Researcher: A serine stands out at this site on a Bacillaceae anti-sigma factor antagonist, a small polar residue beside a patch of isoleucines and leucines.

The target is: MEEFVKVTKKRDGNVCTIYIDGFLDYSTIDPFTEEIISIEESVQQVIIDCSELEFIDSTGIGAIINLLHVSREKKFQIQLDGMNEAVKDLFQTIGLFEIMKSFNEGGN

The starting nanobody is: QLQLVESGGGLVQAGGSMRLSCAASGSFSDFSDGWHRQAPGKQRELVAAILFGVTTYDDSVKGRFTISRDNTKNTVYLQMNSLKVEDTAVYYCARIPLDRDPYAYWGQGTQVTVSS

The two are predicted to dock like this:
């Protein structure tokens, strides 16, 4: 079944950028999850490029939380880029940025 | 139709404790729950949140405040210990239903006043 999300991953040295184009929801989550699972242990930073992200639901947000747990296991930093204002406001209100700060701080 | 009702605020001495409750009505599936506060002349700020079982706290309250949720009562709590005068604010609970249009629902707020 074809869905309208495109998830691509590019690696440049120690930085891995995952691009999300379209809708990140229950019907489209698998490509994103697969890219998370395949992040190589030598990666030191993962950037989630949300510049083409149009919509995200609880499944998508849950996948980002899963990525944070993976980041602690594989010891890389996470950054979200390119969020539109609606997505940014949502993430701020639910506390996602504060959670990410906690996971990125090595003192844990 | 999601409605949120805060309770438990009031006047408390510095060093004291207080527990806020936020009772929610309506369907309960995937939510982000949080407590925010607004001191006079300041913008509303996040105090604590639960997102998919992960809790986070503003640095100013870490170790003193605890957010929790009782799914059987559809209620979110904020336990506030070792209260300081600077914790004085109106406290708002917020819930964002993450399985539909992610619109934040806010309670009406409850005043917490910490006296020295």
């Amino acid at each position: 079944m074809e869905e309208f999300v495109k998830v691509t991953k590019k690696r440049d040295g120690n930085v891995c950028t995952i691009y999300i184009d379209g809708f990140l929801d229950y019907s489209t989550i698998d490509p994103f999850t697969e890219e998370i699972i395949s992040i190589e242990e030598s990666v030191q930073q993962v950037i989630i490029d949300c510049s083409e992200l149009e919509f995200i639901d609880s499944t998508g947000i849950g996948a980002i939380i899963n990525l944070l747990h993976v980041s602690r296991e594989k010891k890389f930093q996470i950054q979200l880029d390119g969020m539109n204002e609606a997505v940014k406001d949502l993430f701020q209100t639910i506390g996602l940025f504060e959670i990410m700060k906690s996971f990125n701080e090595g003192g844990n | 139709q999601l409605q949120l009702v805060e309770s438990g605020g009031g006047l408390v001495q510095a060093g004291g404790s207080m527990r806020l409750s936020c009772a929610a009505s309506g369907s309960f599936s995937d939510f982000s729950d949080g407590w925010h506060r607004q001191a006079p002349g300041k913008q509303r700020e996040l105090v604590a949140a639960i997102l998919f079982g992960v809790t986070t706290y503003d640095d100013s309250v870490k170790g003193r405040f605890t957010i929790s949720r009782d799914n059987t009562k559809n209620t979110v709590y904020l336990q506030m210990n070792s209260l300081k005068v600077e914790d004085t604010a109106v406290y708002y609970c917020a819930r964002i239903p993450l399985d539909r249009d992610p619109y934040a629902y806010w309670g009406q707020g409850t005043q917490v006043t910490v006296s020295s």

How do they meet?

Modeller: All structures and effects here are computed predictions, with no laboratory measurement behind them. Numbering is sequential along each chain, not by antibody convention. In the binder's CDR2 loop, Leu51 nestles among target Ile61, Ile65, Ile94, Leu96 and Ile99. CDR1 and CDR3 both reach that serine, target Ser58, while the framework meets target Thr93, Glu98 and Lys101. Each step mutates the reference, meaning the best design so far.

Researcher: What do p.Phe52Thr and p.Thr56Ile do to the strength of the complex?

Modeller: They are predicted to weaken it. Binder Phe52 covers target Ser58, Ile61 and Gly62, and binder Thr56 lies against target Glu98 and Ile99. The variant cannot be placed reliably, so lost nonpolar coverage is only a possible cause.

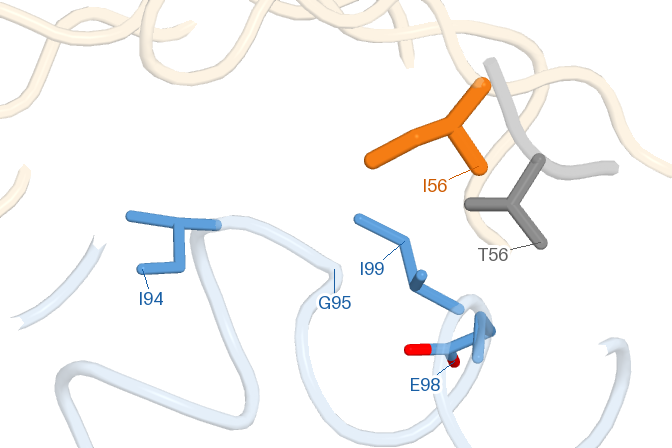
The p.Thr56Ile site, with the old side chain gray, the new one orange, and target Glu98 and Ile99 blue. Throughout, dashed lines are the polar contacts of just the one model drawn; the text goes by what most predictions agree on, which may be fewer bonds.

Researcher: What is the expected outcome of p.Leu51Ile with p.Phe52Trp?

Modeller: Probably diminished binding, with no dependable pose. Isoleucine branches nearer the backbone and tryptophan is bulkier, so either might spoil the fit around target Ile61.

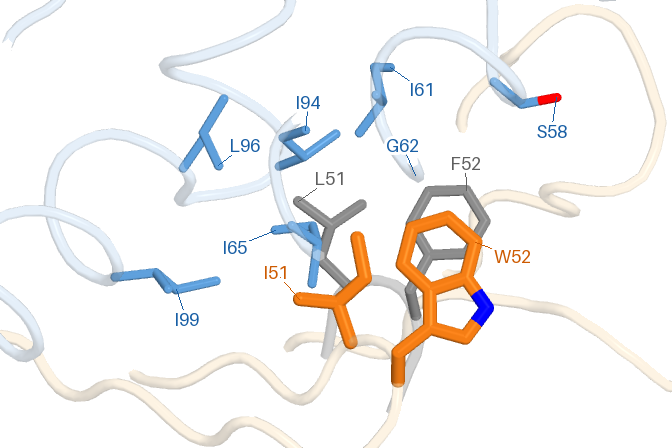
Mutations p.Leu51Ile and p.Phe52Trp near target Ile61, Gly62 and Ile65.

Researcher: Do p.Ser32Asn and p.Val54Pro impair binding?

Modeller: Yes, in the prediction. Binder Ser32 hydrogen-bonds to the backbone of target Ile94, and binder Val54 touches target Ile99. Asparagine might disrupt that bond, or proline distort the loop, but the new arrangement is uncertain.

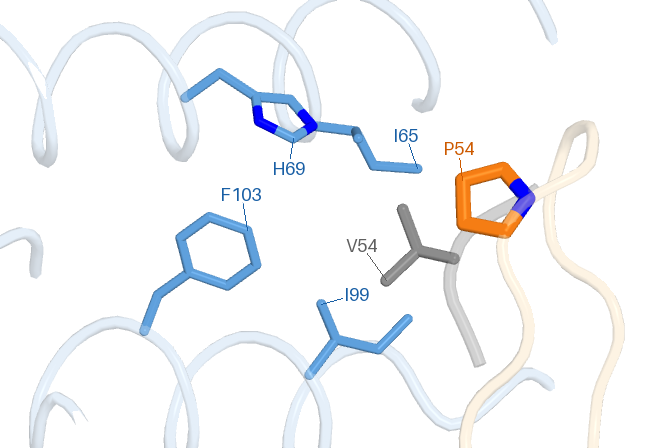
Mutation p.Val54Pro near target Ile65 and Ile99.

Researcher: Is the variant with p.Phe52Leu and p.Val54Glu a stronger binder than the reference?

Modeller: Yes, it is predicted to be stronger, and becomes the reference. Binder Leu52 keeps target Ile61 and trades Ser58 and Gly62 for Ile65. Binder Glu54 retains target Ile99, adds Ile65 and hydrogen-bonds to His69. Glutamate may suit this edge by laying its carbon stem on the isoleucines while its tip reaches the histidine, though either mutation could supply the gain.

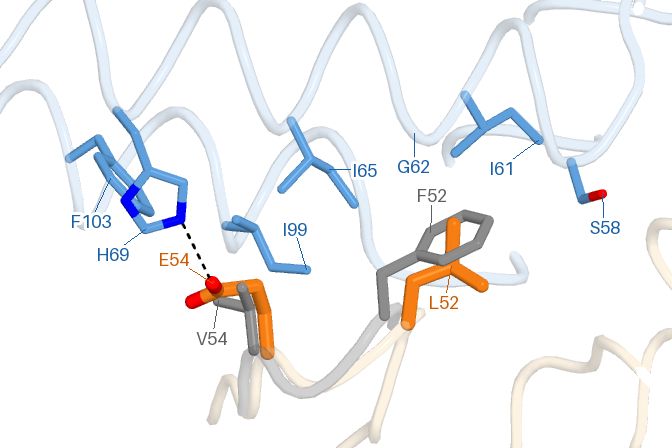
Mutations p.Phe52Leu and p.Val54Glu near target Ile61, Ile65 and His69.

Researcher: With p.Ala49Asp and p.Asp99Asn, does the nanobody bind less or more avidly?

Modeller: Far less avidly, as modelled, and without a trustworthy pose. Binder Ala49 grazes target Ile94 and Gly95, and binder Asp99 grazes target Ser58. Burying a carboxylate beside the isoleucine could be costly, but that mutation is not isolated.

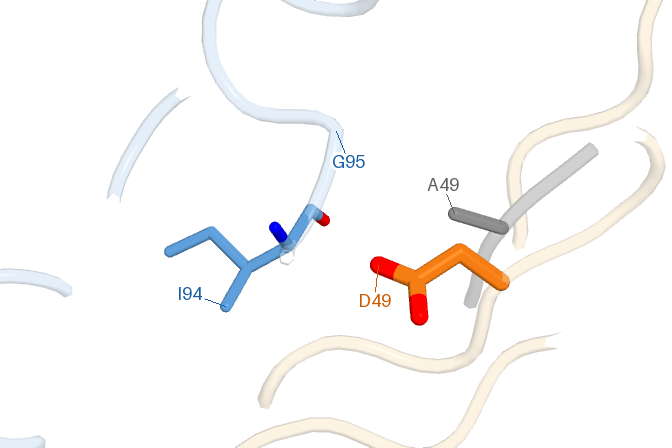
Mutation p.Ala49Asp near target Ile94 and Gly95.

Researcher: What do p.Leu51His and p.Leu98Asn do to the complex?

Modeller: They greatly weaken predicted binding and leave the pose unresolved. Binder Leu98 rests on target Ser58 and Ile61, with a backbone hydrogen bond to the serine, while binder Leu51 fills the hydrophobic patch. Polar replacements would plausibly shed water there without finding compensating partners.

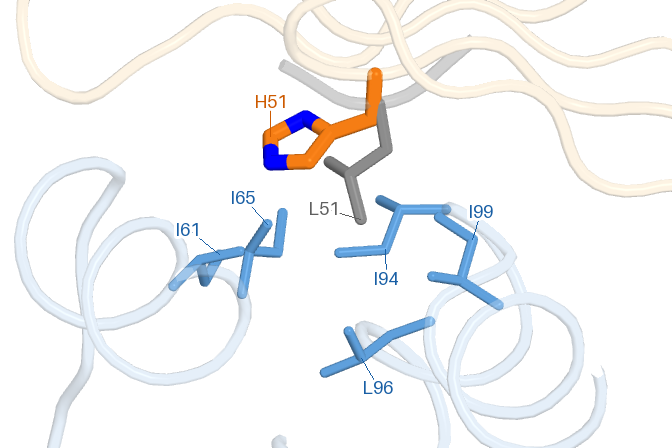
Mutation p.Leu51His, overlaid on the earlier pose, among target Ile61, Ile65, Ile94, Leu96 and Ile99.

Researcher: What outcome is expected from p.Glu54Trp with p.Arg100Phe?

Modeller: Probably diminished binding. Binder Trp54 lies against target His69, Ile99 and Phe103, but loses the hydrogen bond and the Ile65 contact, which bulk may not replace. Binder position 100 only skims target Phe55 either way.

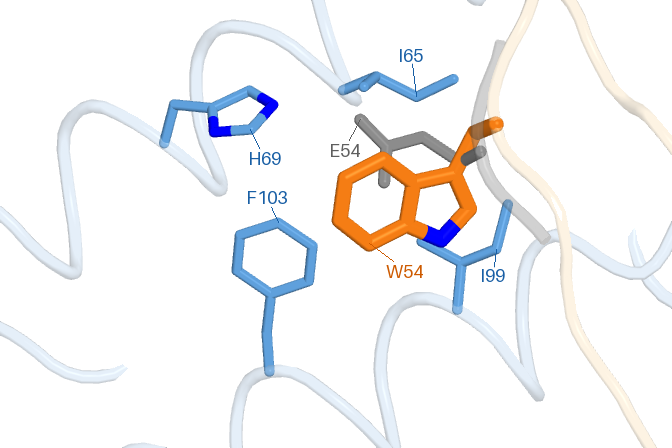
Mutation p.Glu54Trp near target His69, Ile99 and Phe103.

Researcher: Do p.Glu54Val and p.Thr56Asn impair binding?

Modeller: Yes, computed binding is impaired. Back as valine, binder position 54 keeps target Ile99 but loses Ile65 and His69. Binder Asn56 preserves threonine's contacts with target Gly95, Glu98 and Ile99, making the reversion the likelier cause.

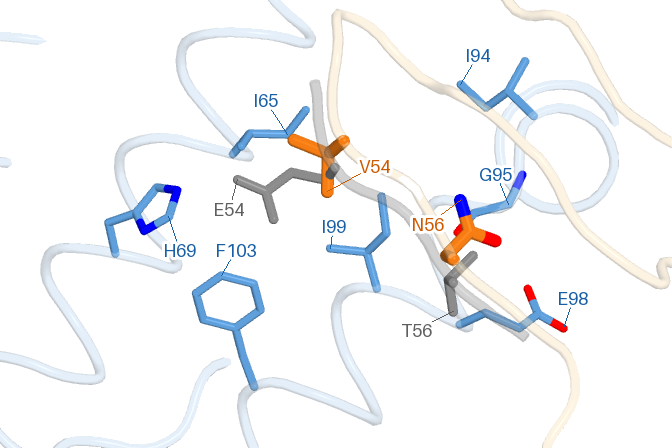
Mutations p.Glu54Val and p.Thr56Asn near target His69, Glu98 and Ile99.

Researcher: Do p.Asp30Ser and p.Asp99Ser make a stronger binder?

Modeller: Yes, by prediction, and both carry forward. Binder position 30 gives up its hydrogen bond to target Ser58, while binder Ser99 forms one through its backbone. Binder Phe31 settles onto target Ser58 and Ile61, and binder Asp58 no longer sits near the like-charged target Glu98. These shifts may outweigh the packing lost between binder Glu54 and target Ile65, and between binder Thr56 and target Gly95.

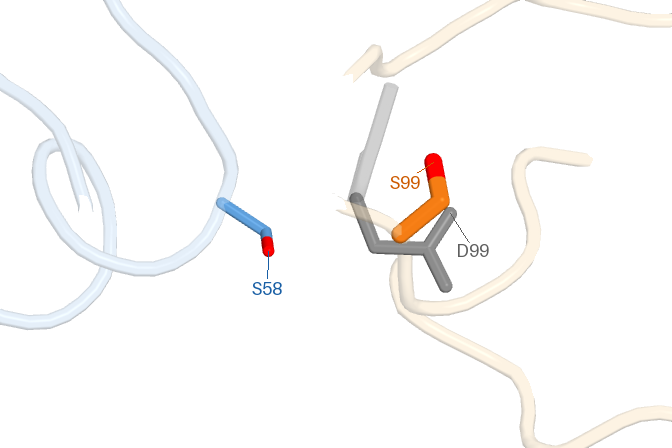
Mutation p.Asp99Ser beside target Ser58.

Researcher: Is binding less or more avid with p.Leu52Ser and p.Asp101Phe?

Modeller: Less avid, as modelled. Binder Leu52 now only brushes target Ser58, Gly62 and Ile65, and serine retains just the last. Binder position 101 stays marginal to target Phe55. Such faint contacts do not explain the decline.

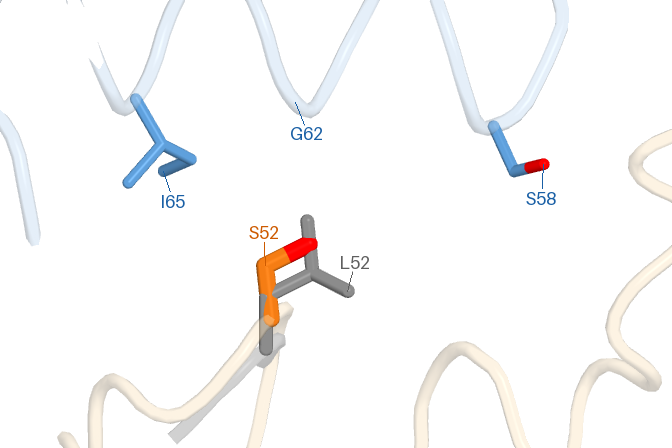
Mutation p.Leu52Ser near target Ser58, Gly62 and Ile65.

Researcher: How do p.Arg100Met and p.Ala104Thr affect the strength of the complex?

Modeller: Nothing notable is predicted, so the reference stays. Binder Met100 replaces arginine's glancing contacts with packing against target Phe55, Ala86 and Val87, while binder position 104 still grazes target Thr93. Extra contact need not bring a gain.

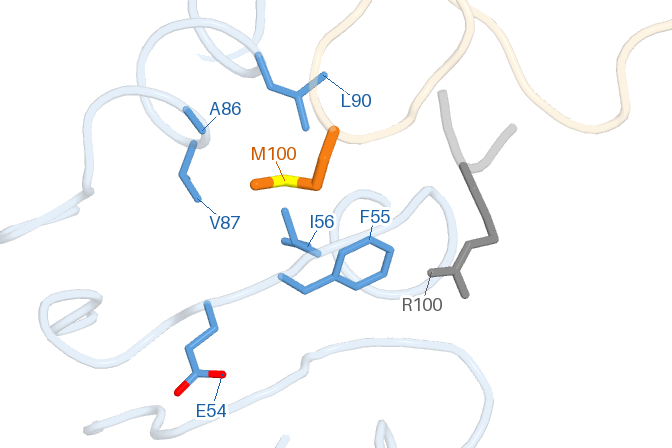
Mutation p.Arg100Met, with the old binder overlaid on the new pose, near target Phe55, Ala86 and Val87.

Researcher: What is the expected outcome of p.Ser32Met with p.Arg100Glu?

Modeller: Probably unchanged binding, so neither is kept. Binder Met32 meets target Ile94 as serine does. Binder Glu100 hardly reaches target Phe55 and Asp57, perhaps explaining why charge reversal is tolerated.

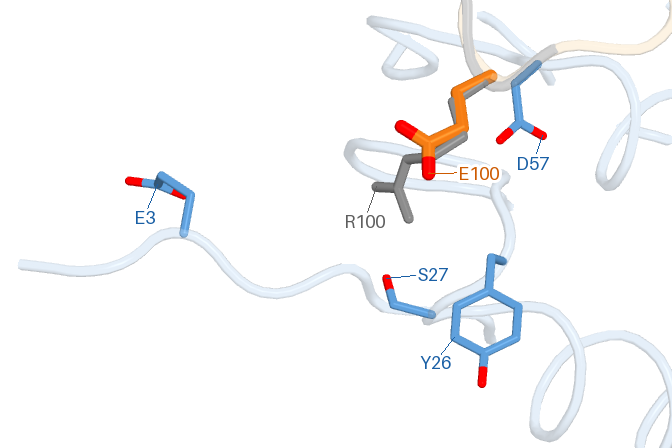
Mutation p.Arg100Glu near target Tyr26, Ser27 and Asp57.

Researcher: Do p.Glu54Ile and p.Pro102Gly impair binding?

Modeller: No, predicted binding is left intact, and the reference stands. Binder Ile54 loses target His69 and Phe103 but touches Ile65 as well as Ile99, which may compensate. Binder Gly102 gives up proline's packing against target Asp57 and Leu90, while binder Arg100 gains a salt bridge to target Asp25.

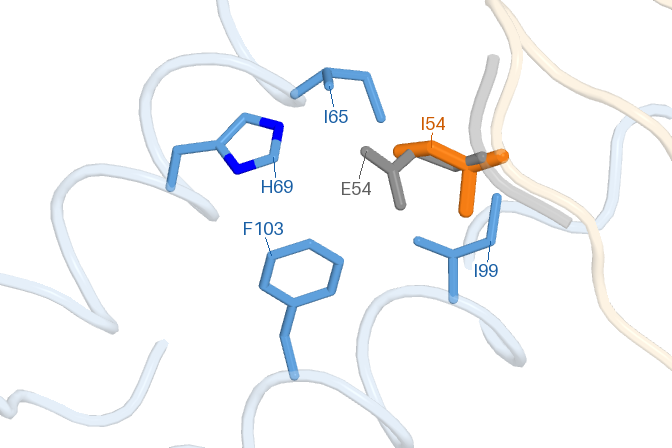
Mutation p.Glu54Ile near target Ile65, His69 and Ile99.

Researcher: Is the variant with p.Ser99Gln and p.Arg100Leu stronger than the reference?

Modeller: No, it is computed to be equivalent and is set aside. Binder Gln99 keeps the hydrogen bond to target Ser58, presumably because that bond uses the binder's backbone. Binder Leu100 adds packing against target Tyr26 without evident benefit.

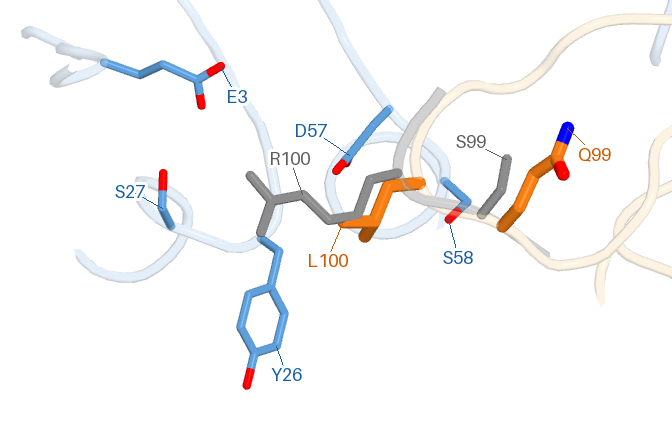
Mutations p.Ser99Gln and p.Arg100Leu near target Tyr26 and Ser58.

Researcher: Do p.Glu54Gly and p.Leu98Asn make it bind less or more avidly?

Modeller: Less avidly, by prediction. Binder Gly54 has no side chain to bond with target His69 or cover Ile99 and Phe103, and binder Leu51 slips off target Leu96. Those losses seem to outweigh a new salt bridge from binder Arg100 to target Asp25. Binder position 98 only skims target Ser58 either way.

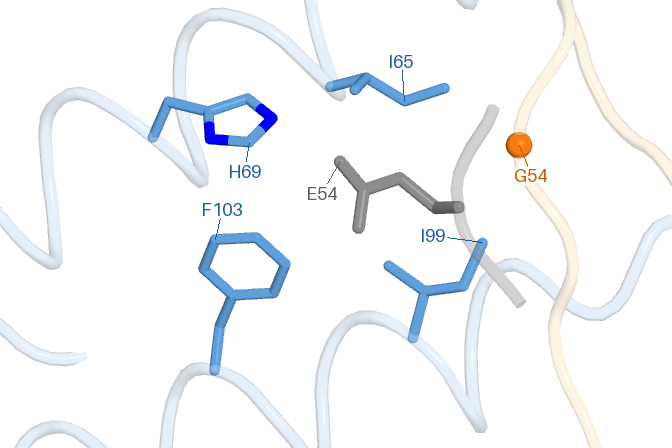
Mutation p.Glu54Gly near target His69, Ile99 and Phe103.

Researcher: What do p.Ala49Ile and p.Thr56Tyr do to the strength of the complex?

Modeller: Nothing notable in the model, so neither is retained. Binder Ile49 and Phe31 gain packing against target Ile94, binder Tyr56 keeps target Glu98 and Ile99, and binder Arg100 pairs with target Asp25. Binder Ser32, Leu51 and Glu54 lose target Ile94, Leu96 and Ile99 respectively, so the changes may cancel.

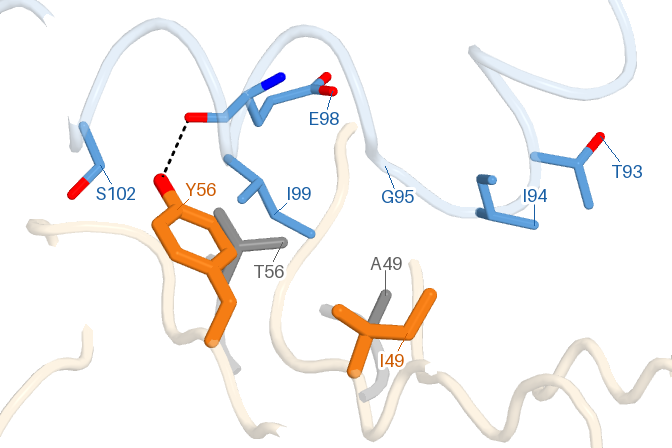
Mutations p.Ala49Ile and p.Thr56Tyr near target Ile94, Glu98 and Ile99.

Researcher: What is expected from p.Phe31Leu with p.Leu51Trp?

Modeller: Probably greatly diminished binding, with no reliable placement. Tryptophan may overfill the space binder Leu51 occupies, and leucine may cover target Ser58 and Ile61 less well than the phenyl ring. Their shares cannot be separated.

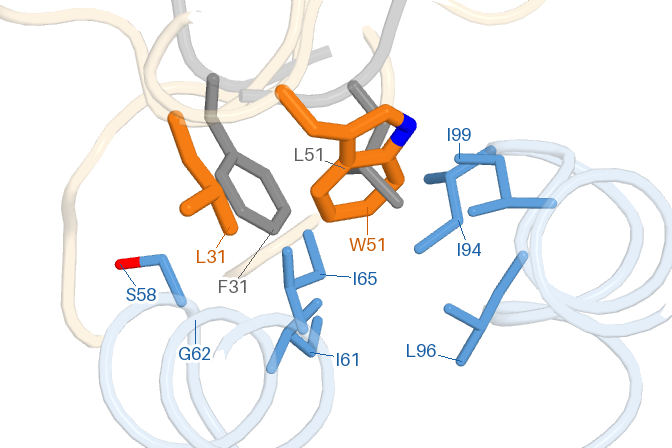
Mutations p.Phe31Leu and p.Leu51Trp near target Ser58, Ile61 and Ile94.

Researcher: Do p.Arg100Ser and p.Pro102Asn impair binding?

Modeller: No, they greatly improve predicted binding, giving a new reference. Binder Asn102 keeps proline's contact with target Leu90, drops Asp57 and hydrogen-bonds to the backbone of target Ile56, which proline's side chain cannot do. Binder Ser100 has no lasting contact, and binder Glu54 shifts from target Ile99 to Ile65. The new bond is a plausible cause, but removing arginine may also help.

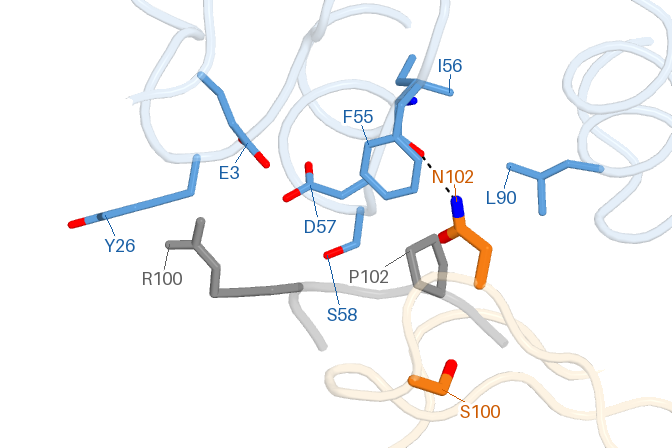
Mutations p.Arg100Ser and p.Pro102Asn near target Ile56, Asp57 and Leu90.

Researcher: Is the variant with p.Phe31Arg and p.Leu98Ile a stronger binder?

Modeller: No, it is predicted to be far weaker. Binder Arg31 abandons target Ser58 and Ile61, although binder Ile98 now rests on that serine and binder Ile96 gains target Ile94. Replacing a nonpolar ring with a flexible, charged chain is the likelier cause.

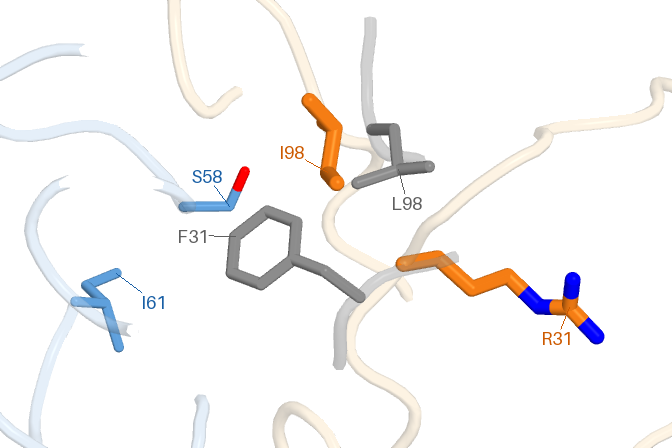
Mutations p.Phe31Arg and p.Leu98Ile near target Ser58 and Ile61.

Researcher: Which design is best overall?

Modeller: The one carrying p.Asp30Ser, p.Phe52Leu, p.Val54Glu, p.Asp99Ser, p.Arg100Ser and p.Pro102Asn. Its interface is confidently modelled, and its predicted binding is far better than at the start.

Its sequence is: QLQLVESGGGLVQAGGSMRLSCAASGSFSSFSDGWHRQAPGKQRELVAAILLGETTYDDSVKGRFTISRDNTKNTVYLQMNSLKVEDTAVYYCARIPLSSDNYAYWGQGTQVTVSS

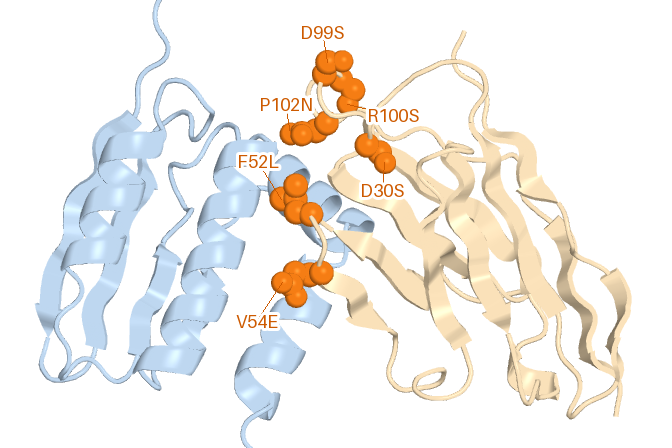
The whole final complex, with the target pale blue, the binder pale orange and side chains that differ from the start as orange spheres.

Researcher: What does this target want from a binder?

Modeller: The predictions favor well-fitted nonpolar side chains over the patch around target Ile61 and Ile65, supplied by binder Phe31, Leu51 and Leu52. At the edges they favor hydrogen bonds, from binder Glu54 to target His69 and from binder Asn102 to the backbone of target Ile56, although isoleucine also appears workable at binder position 54. Binder His36 and Trp106 hold target Thr93, binder Leu46 and Thr56 meet target Glu98, and binder Asp59 pairs with target Lys101.

Because the mutations come in pairs, single-position preferences remain inferences. On the binder, the predictions argue against replacing Leu51, putting charge at position 31 or 49, and using small polar residues at 52. They also disfavor a residue at 54 that neither reaches target Ile65 nor hydrogen-bonds to target His69. Extra hydrophobic contact from binder position 100 brings no evident reward.